Side-chain substitutions in a minibinder for a sigma-70 region 4 protein

The binder covers a largely nonpolar surface that runs from the target's N-terminal strand across a neighbouring helix, with a leucine and a phenylalanine forming a further patch to one side. The target is a sigma-70 region 4 type 2 protein from Bacillota, and the binder is a 65-residue miniprotein with two helices. All structures and binding outcomes here are computed, not measured.

Target sequence: MRIEIRGAERLSFRERQVVVLKETGYSTEAIARRLGLAPGTVATLYNRARSKGYEVVIVIDGDPLRLFGEGDEDAPDEGPAGPGGTGADGTEGP

Starting binder: SNFEKFYKRQKKKLKRVFKELFKELKEKGMSKRQEKRFFKMRKKDIRELREAVRRFKERVEEKVQ

This is the structural model for those sequences.
Amino acid sequence: MRIEIRGAERLSFRERQVVVLKETGYSTEAIARRLGLAPGTVATLYNRARSKGYEVVIVIDGDPLRLFGEGDEDAPDEGPAGPGGTGADGTEGP
Amino acid sequence: SNFEKFYKRQKKKLKRVFKELFKELKEKGMSKRQEKRFFKMRKKDIRELREAVRRFKERVEEKVQ
Repeated sequence: MRIEIRGAERLSFRERQVVVLKETGYSTEAIARRLGLAPGTVATLYNRARSKGYEVVIVIDGDPLRLFGEGDEDAPDEGPAGPGGTGADGTEGP
Repeated sequence: SNFEKFYKRQKKKLKRVFKELFKELKEKGMSKRQEKRFFKMRKKDIRELREAVRRFKERVEEKVQ
């Protein structure tokens, strides 16, 4: 699992720097000090990045399509030898 | 600059995605085994999220010091 910025390829180098710092909780003033920019420049870069439509996304490397597996996906925890797992009592709803 | 605020935002997004996905899969007909696999996957992904957020924040901090 990892965090990525979707649409980062549309952002300038400075816009990307501002976005990642802003999204991880840095203030405009802290970003300005870190990048050697005026706070107004940081705000402008952030607004431009937002108008270009970037998005912070969570990338999950699982295969959810296994949930729809045909017929013989019925026991991945039971397939090898016997049910060593405790899959019966996971009843937490969404 | 609050790590917990960023984490809570990502966790809320992840829970919303799983809620919508479950609703759609349930409407298409889920077996009991598929439901067990779904919740196992959800539990694992939610457990791993805090570490994924930490690694992202660390990479950001290293790159821009």

Each round alters the best design so far and is compared with it. Residues belong to the binder unless marked as the target's.

1. The backbone of the terminal Gln65 hydrogen-bonds to target Arg34. What would you expect from aspartate in place of Gln65? Expect roughly unchanged binding, so the starting design stays. Aspartate only grazes the arginine, and a chain end may be too mobile to profit from the opposite charges.

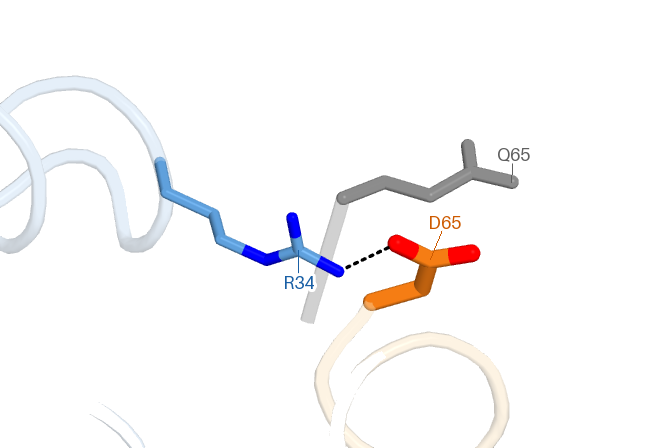
Aspartate (orange) in place of Gln65 (gray), with target Arg34 (blue). Throughout, dashed lines are the polar contacts of just the one model drawn; the text counts only contacts that most of the models share.

2. In the second helix, Glu48 and Ala52 rest against target Met1. Do alanine in place of Glu48 and threonine in place of Ala52 raise binding? They don't; predicted binding is flat, and neither is kept. Thr52 reaches target Met1, Arg2 and Ile3, but Ala48 nearly loses contact and Arg55 gives up its hydrogen bond to the target Met1 backbone. The gains and losses may cancel.

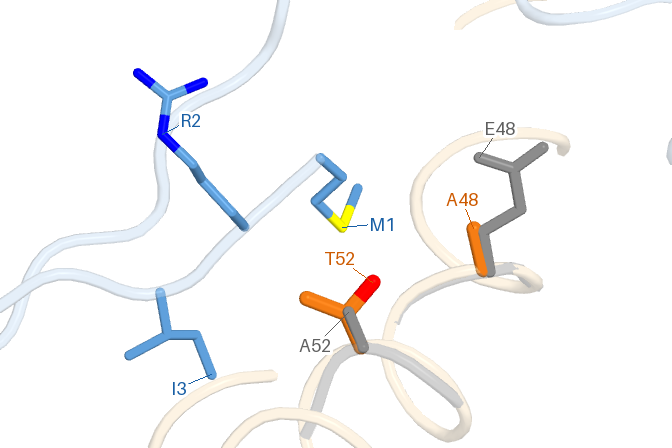
Threonine in place of Ala52 and alanine in place of Glu48 near target Met1, Arg2 and Ile3, with the old binder overlaid on the new pose.

3. Like Glu48, Leu49 touches target Met1, and it also meets target Ile58. Do phenylalanine in place of Glu48 and tyrosine in place of Leu49 improve or worsen binding? They greatly worsen it in the prediction and are dropped. No reliable pose emerges, so crowding by the two rings is only a guess.

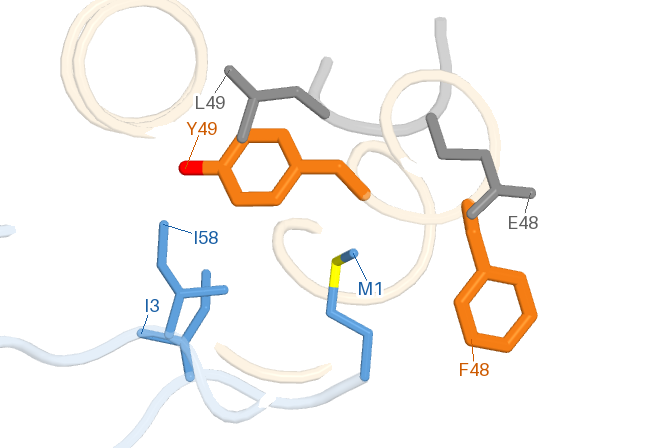
Tyrosine in place of Leu49 and phenylalanine in place of Glu48, with target Met1, Ile3 and Ile58.

4. Neither Val17, in the first helix, nor Lys63, near the end of the second, has a steady partner on the target. Do methionine in place of Val17 and phenylalanine in place of Lys63 improve recognition? Yes, predicted recognition improves greatly, and both are carried forward. Phe63 lies against target Phe13, Arg16, Gln17 and Val20, while Met17 just brushes target Ile60. The ring plausibly buries helical surface that lysine leaves open, though this round cannot divide the credit.

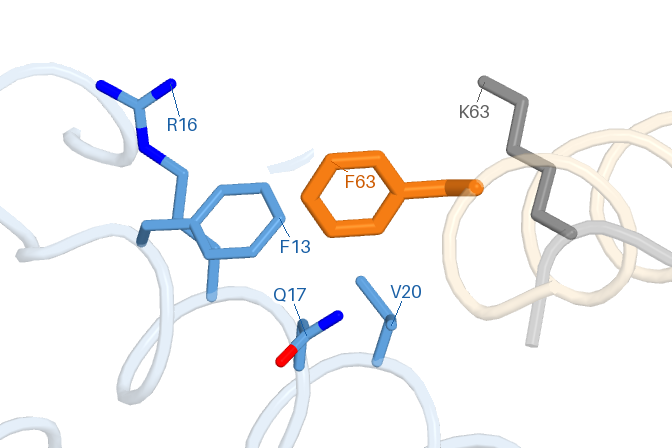
Phenylalanine in place of Lys63, with target Phe13, Arg16, Gln17 and Val20.

5. Lys57, in the second helix, makes no lasting target contact. Say we put methionine in place of Lys57: gain, loss or no real change? A predicted gain, and it joins the best design so far. Met57 settles against target Thr24, as does Asn2 in the shifted pose, and Glu61 gains a hydrogen bond to target Tyr26 and a salt bridge with target Arg34. An uncharged, flexible chain probably suits the threonine's methyl group.

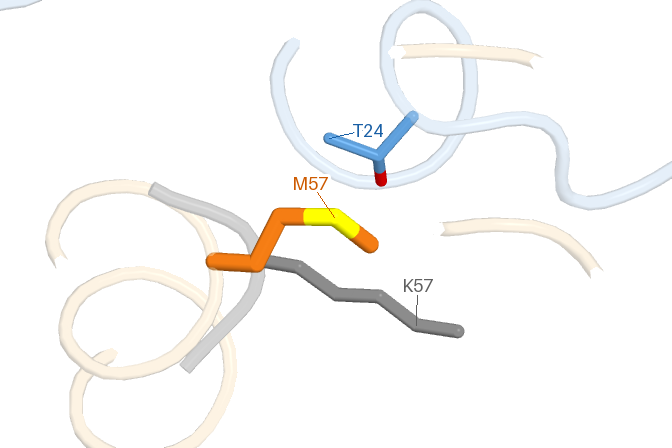
Methionine in place of Lys57, with target Thr24.

6. Phe63 now covers target Phe13, Arg16 and Gln17. Does lysine in place of Phe63 reduce affinity? Yes, it reduces predicted affinity, so phenylalanine stays. The pose shifts and lysine merely skims target Gln17. This lone reversal supports a contribution from the ring itself, probably through burying surface.

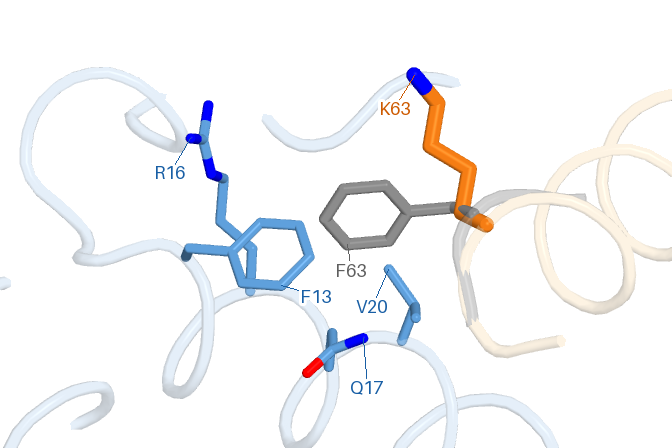
Lysine in place of Phe63, with target Phe13, Arg16, Gln17 and Val20.

7. Early in the second helix, Arg33 hydrogen-bonds to the target Glu73 backbone and touches target Asp74; further along, Asp45 meets target Met1. What would you expect from isoleucine in place of both Arg33 and Asp45? Expect about the same binding, with neither kept. Ile33 loses the arginine's contacts, while Ile45 touches target Met1 and Ile60. Added nonpolar contact may offset the lost bond.

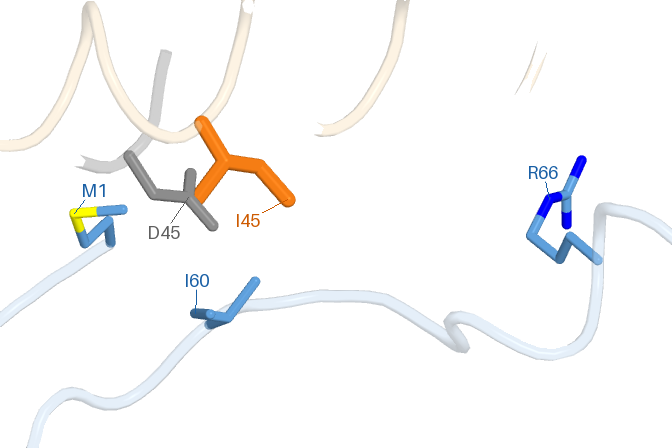
Isoleucine in place of Asp45, with target Met1, Ile60 and Arg66.

8. Arg37, in the second helix, hydrogen-bonds to the backbone of target Arg66 and Leu67 and leans on that leucine. Does methionine in place of Arg37 raise binding? It doesn't; computed binding is level, and arginine stays. Met37 hardly reaches target Leu67, which suggests that those hydrogen bonds add little overall.

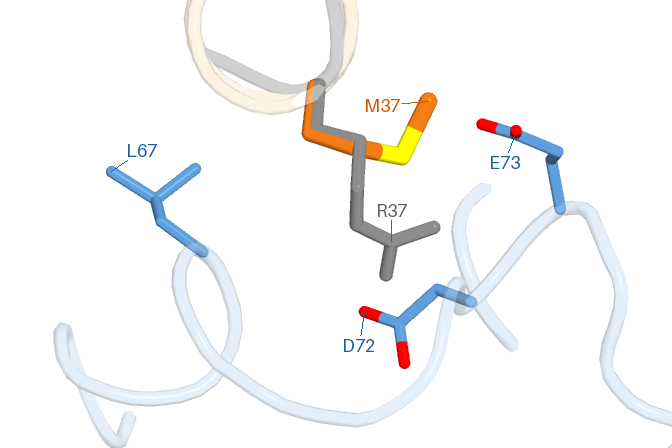
Methionine in place of Arg37 near target Leu67, Asp72 and Glu73, with the old binder overlaid on the new pose.

9. Phe6, in the first helix, sits against target Ile3, Glu23 and Thr24, and Arg37 still holds the target backbone. Do lysine in place of Phe6 and leucine in place of Arg37 improve or worsen binding? They sharply worsen predicted binding and are discarded. Lys6 forms a salt bridge and a backbone hydrogen bond with target Glu23 but leaves target Ile3 and Thr24, and Leu37 scarcely meets target Leu67. Since position 37 tolerates methionine, the missing ring is the likelier cause.

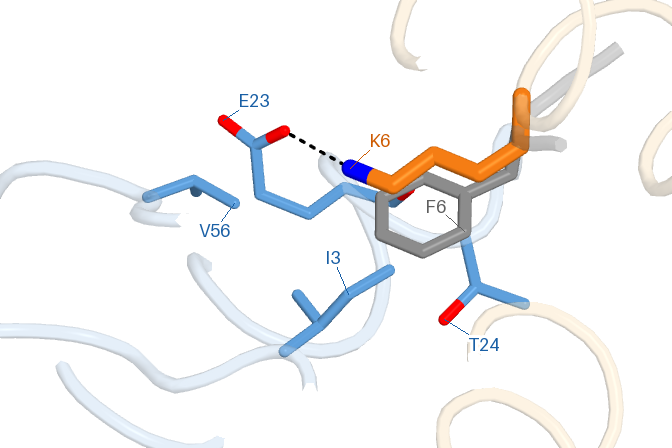
Lysine in place of Phe6, with target Ile3, Glu23, Thr24 and Val56.

10. In the second helix, Gln34 touches target Phe68 and Phe38 touches target Leu67. Do tyrosine in place of Gln34 and methionine in place of Phe38 improve recognition? No; modelled recognition is much the same, and neither is adopted. Tyr34 finds target Leu65 in a shifted pose, and Met38 grazes target Phe68. This patch seems to accept different arrangements.

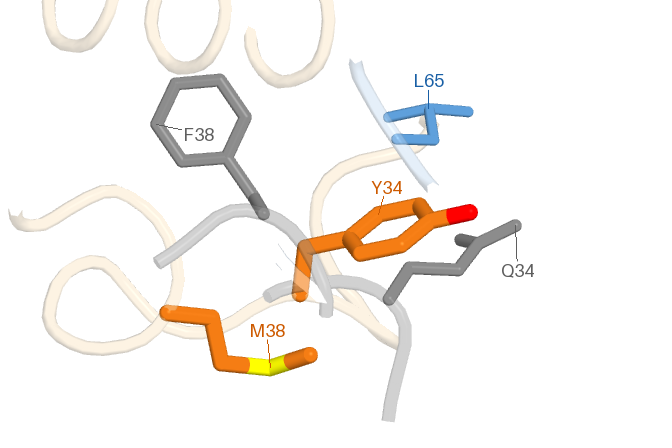
Methionine in place of Phe38 and tyrosine in place of Gln34 near target Leu65, with the old binder overlaid on the new pose.

11. Consider Phe6 again, against target Ile3, Glu23 and Thr24. Say we put histidine in place of Phe6: gain, loss or no real change? A large predicted loss, so phenylalanine stays. His6 touches target Thr24 and hydrogen-bonds to the target Glu23 backbone but loses target Ile3. A smaller, more polar ring probably covers this spot poorly.

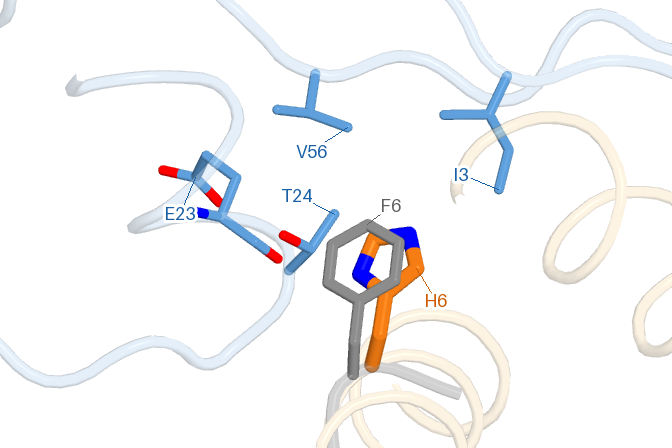
Histidine in place of Phe6, with target Ile3, Glu23, Thr24 and Val56.

12. In the second helix, Phe56 spans target Ile3, Ile5 and Thr24, and Val60 meets target Val20. Do tyrosine in place of Phe56 and asparagine in place of Val60 reduce affinity? Yes, predicted affinity falls, and both are dropped. Tyr56 retains only target Ile3, Asn60 stays on target Val20, and Glu61 loses its bond to target Tyr26. Either new polar group could be costly on this greasy surface.

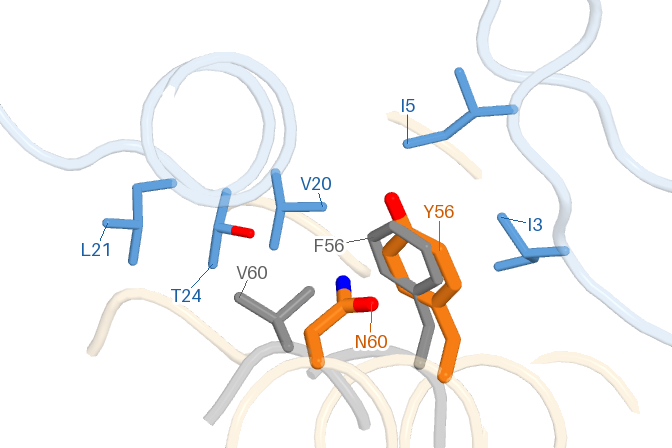
Tyrosine in place of Phe56 and asparagine in place of Val60, with target Ile3, Ile5, Val20, Leu21 and Thr24.

13. Phe6 links the target's strand at Ile3 to its helix at Glu23 and Thr24. What would you expect from aspartate in place of Phe6? Expect much weaker binding; it is not kept. The pose is too uncertain to read contacts from, but aspartate removes the ring and may be repelled by target Glu23.

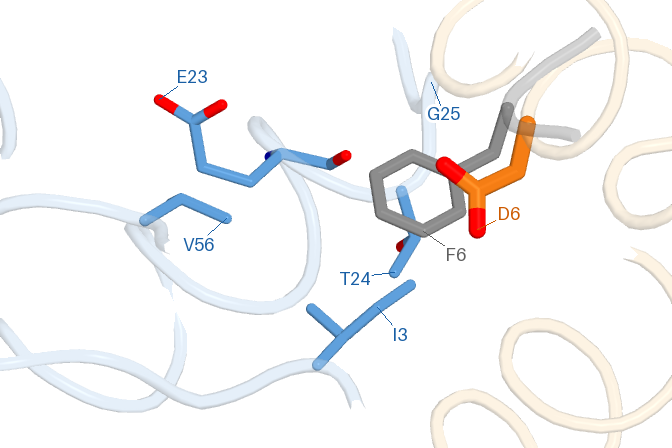
Aspartate in place of Phe6, with target Ile3, Glu23, Thr24, Gly25 and Val56.

14. Arg33 contacts target Glu73 and Asp74, and Phe56 covers target Ile3, Ile5 and Thr24. Do lysine in place of Arg33 and leucine in place of Phe56 raise binding? They don't; they lower predicted binding and are set aside. Lys33 only brushes target Asp74, Leu56 holds just target Ile3, and Glu61 parts from target Tyr26 and Arg34. Round 7 replaces Arg33 without evident cost, so leucine's shorter reach is the likelier reason.

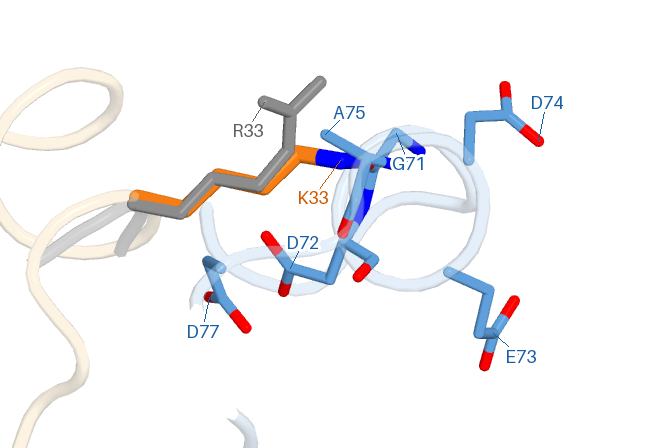
Lysine in place of Arg33 near target Asp72, Glu73 and Asp74, with the old binder overlaid on the new pose.

15. Phe6 rests on target Ile3, Glu23 and Thr24, and Asp45 on target Met1. Do tyrosine in place of Phe6 and methionine in place of Asp45 improve or worsen binding? They greatly worsen computed binding, and neither is kept. Tyr6 retains target Glu23 and Thr24 but loses target Ile3. Met45 touches target Met1 and Ile60, as isoleucine does in the neutral round 7, so suspicion falls on the tyrosine's hydroxyl.

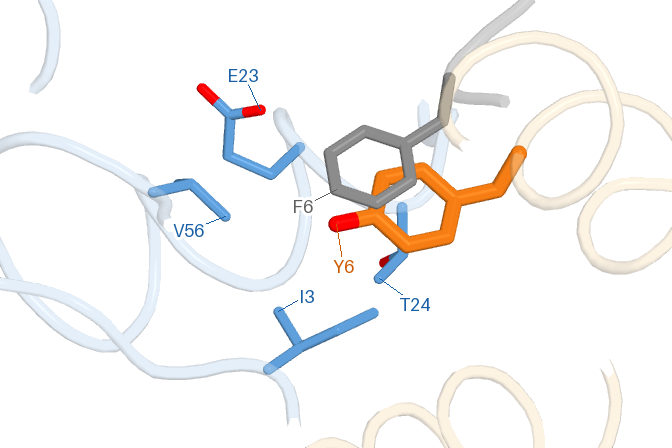
Tyrosine in place of Phe6, with target Ile3, Glu23, Thr24 and Val56.

16. One turn from Phe6 and its usual partners, Gln10 lightly touches target Ile3, Val56 and Ile58. Do tyrosine in place of Phe6 and phenylalanine in place of Gln10 improve recognition? No, predicted recognition is far worse, and both are dropped. Phe10 fits more closely against those same residues, yet Tyr6 again loses target Ile3. Tyrosine is the common factor with round 15, although it is never tried alone.

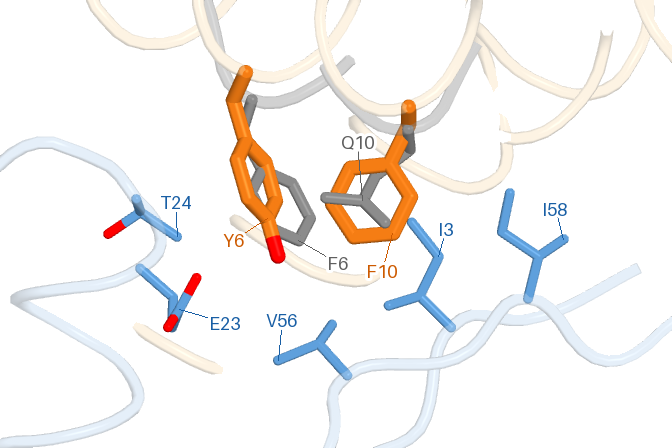
Tyrosine in place of Phe6 and phenylalanine in place of Gln10, with target Ile3, Glu23, Thr24, Val56 and Ile58.

17. Leu14, in the first helix, skims target Met1, Ile58 and Ile60. Does tyrosine in place of Leu14 reduce affinity? No, it leaves predicted affinity about as it is, and leucine stays. Tyr14 rests on target Ile60 and Arg9 gains a salt bridge with target Glu23, perhaps compensating as Phe6 slips off target Ile3.

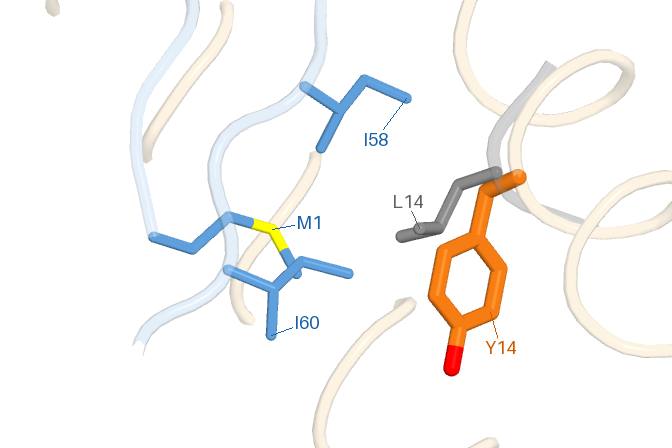
Tyrosine in place of Leu14, with target Met1, Ile58 and Ile60.

The best design overall comes from round 5, with methionine in place of Val17, methionine in place of Lys57 and phenylalanine in place of Lys63. Its interface is modelled with confidence, and it is predicted to bind far better than the start.

Final binder: SNFEKFYKRQKKKLKRMFKELFKELKEKGMSKRQEKRFFKMRKKDIRELREAVRRFMERVEEFVQ

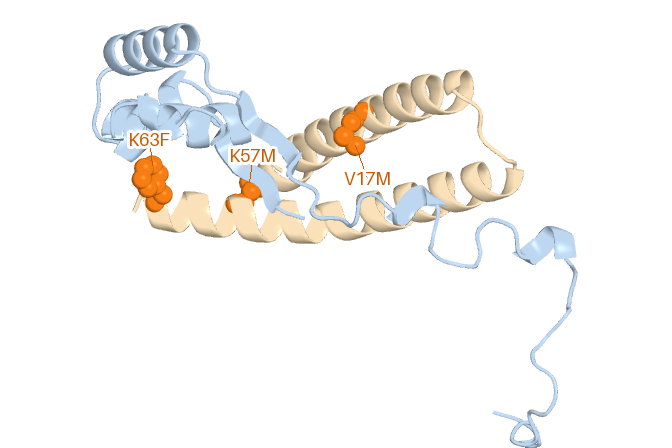
The final complex, with the target pale blue, the binder pale orange and the side chains that differ from the start as orange spheres.

For this target, the predictions favor nonpolar cover of the N-terminal strand and neighbouring helix. Phenylalanine is preferred at binder position 6, against target Ile3, Glu23 and Thr24, and at 63, against target Phe13, Arg16 and Gln17. It also appears preferred at 56, over target Ile3, Ile5 and Thr24, though that evidence comes from paired substitutions. Methionine is favored over lysine at 57, while the separate worth of Met17 is unknown. Around this core, Arg9, Lys13 and Arg55 hydrogen-bond to the target backbone and Glu61 pairs with target Tyr26 and Arg34, but none of these is varied.

Binder positions 14, 33, 34, 37, 38, 45, 52 and 65 each accept at least one substitution with little predicted effect. The predictions disfavor charged or polar side chains at 6, apparently even tyrosine, and new hydrogen bonds there do not make up for the phenylalanine. They also weigh against lysine at 63, a smaller side chain at 56, added polarity at 56 and 60 together, and paired aromatic rings at 48 and 49.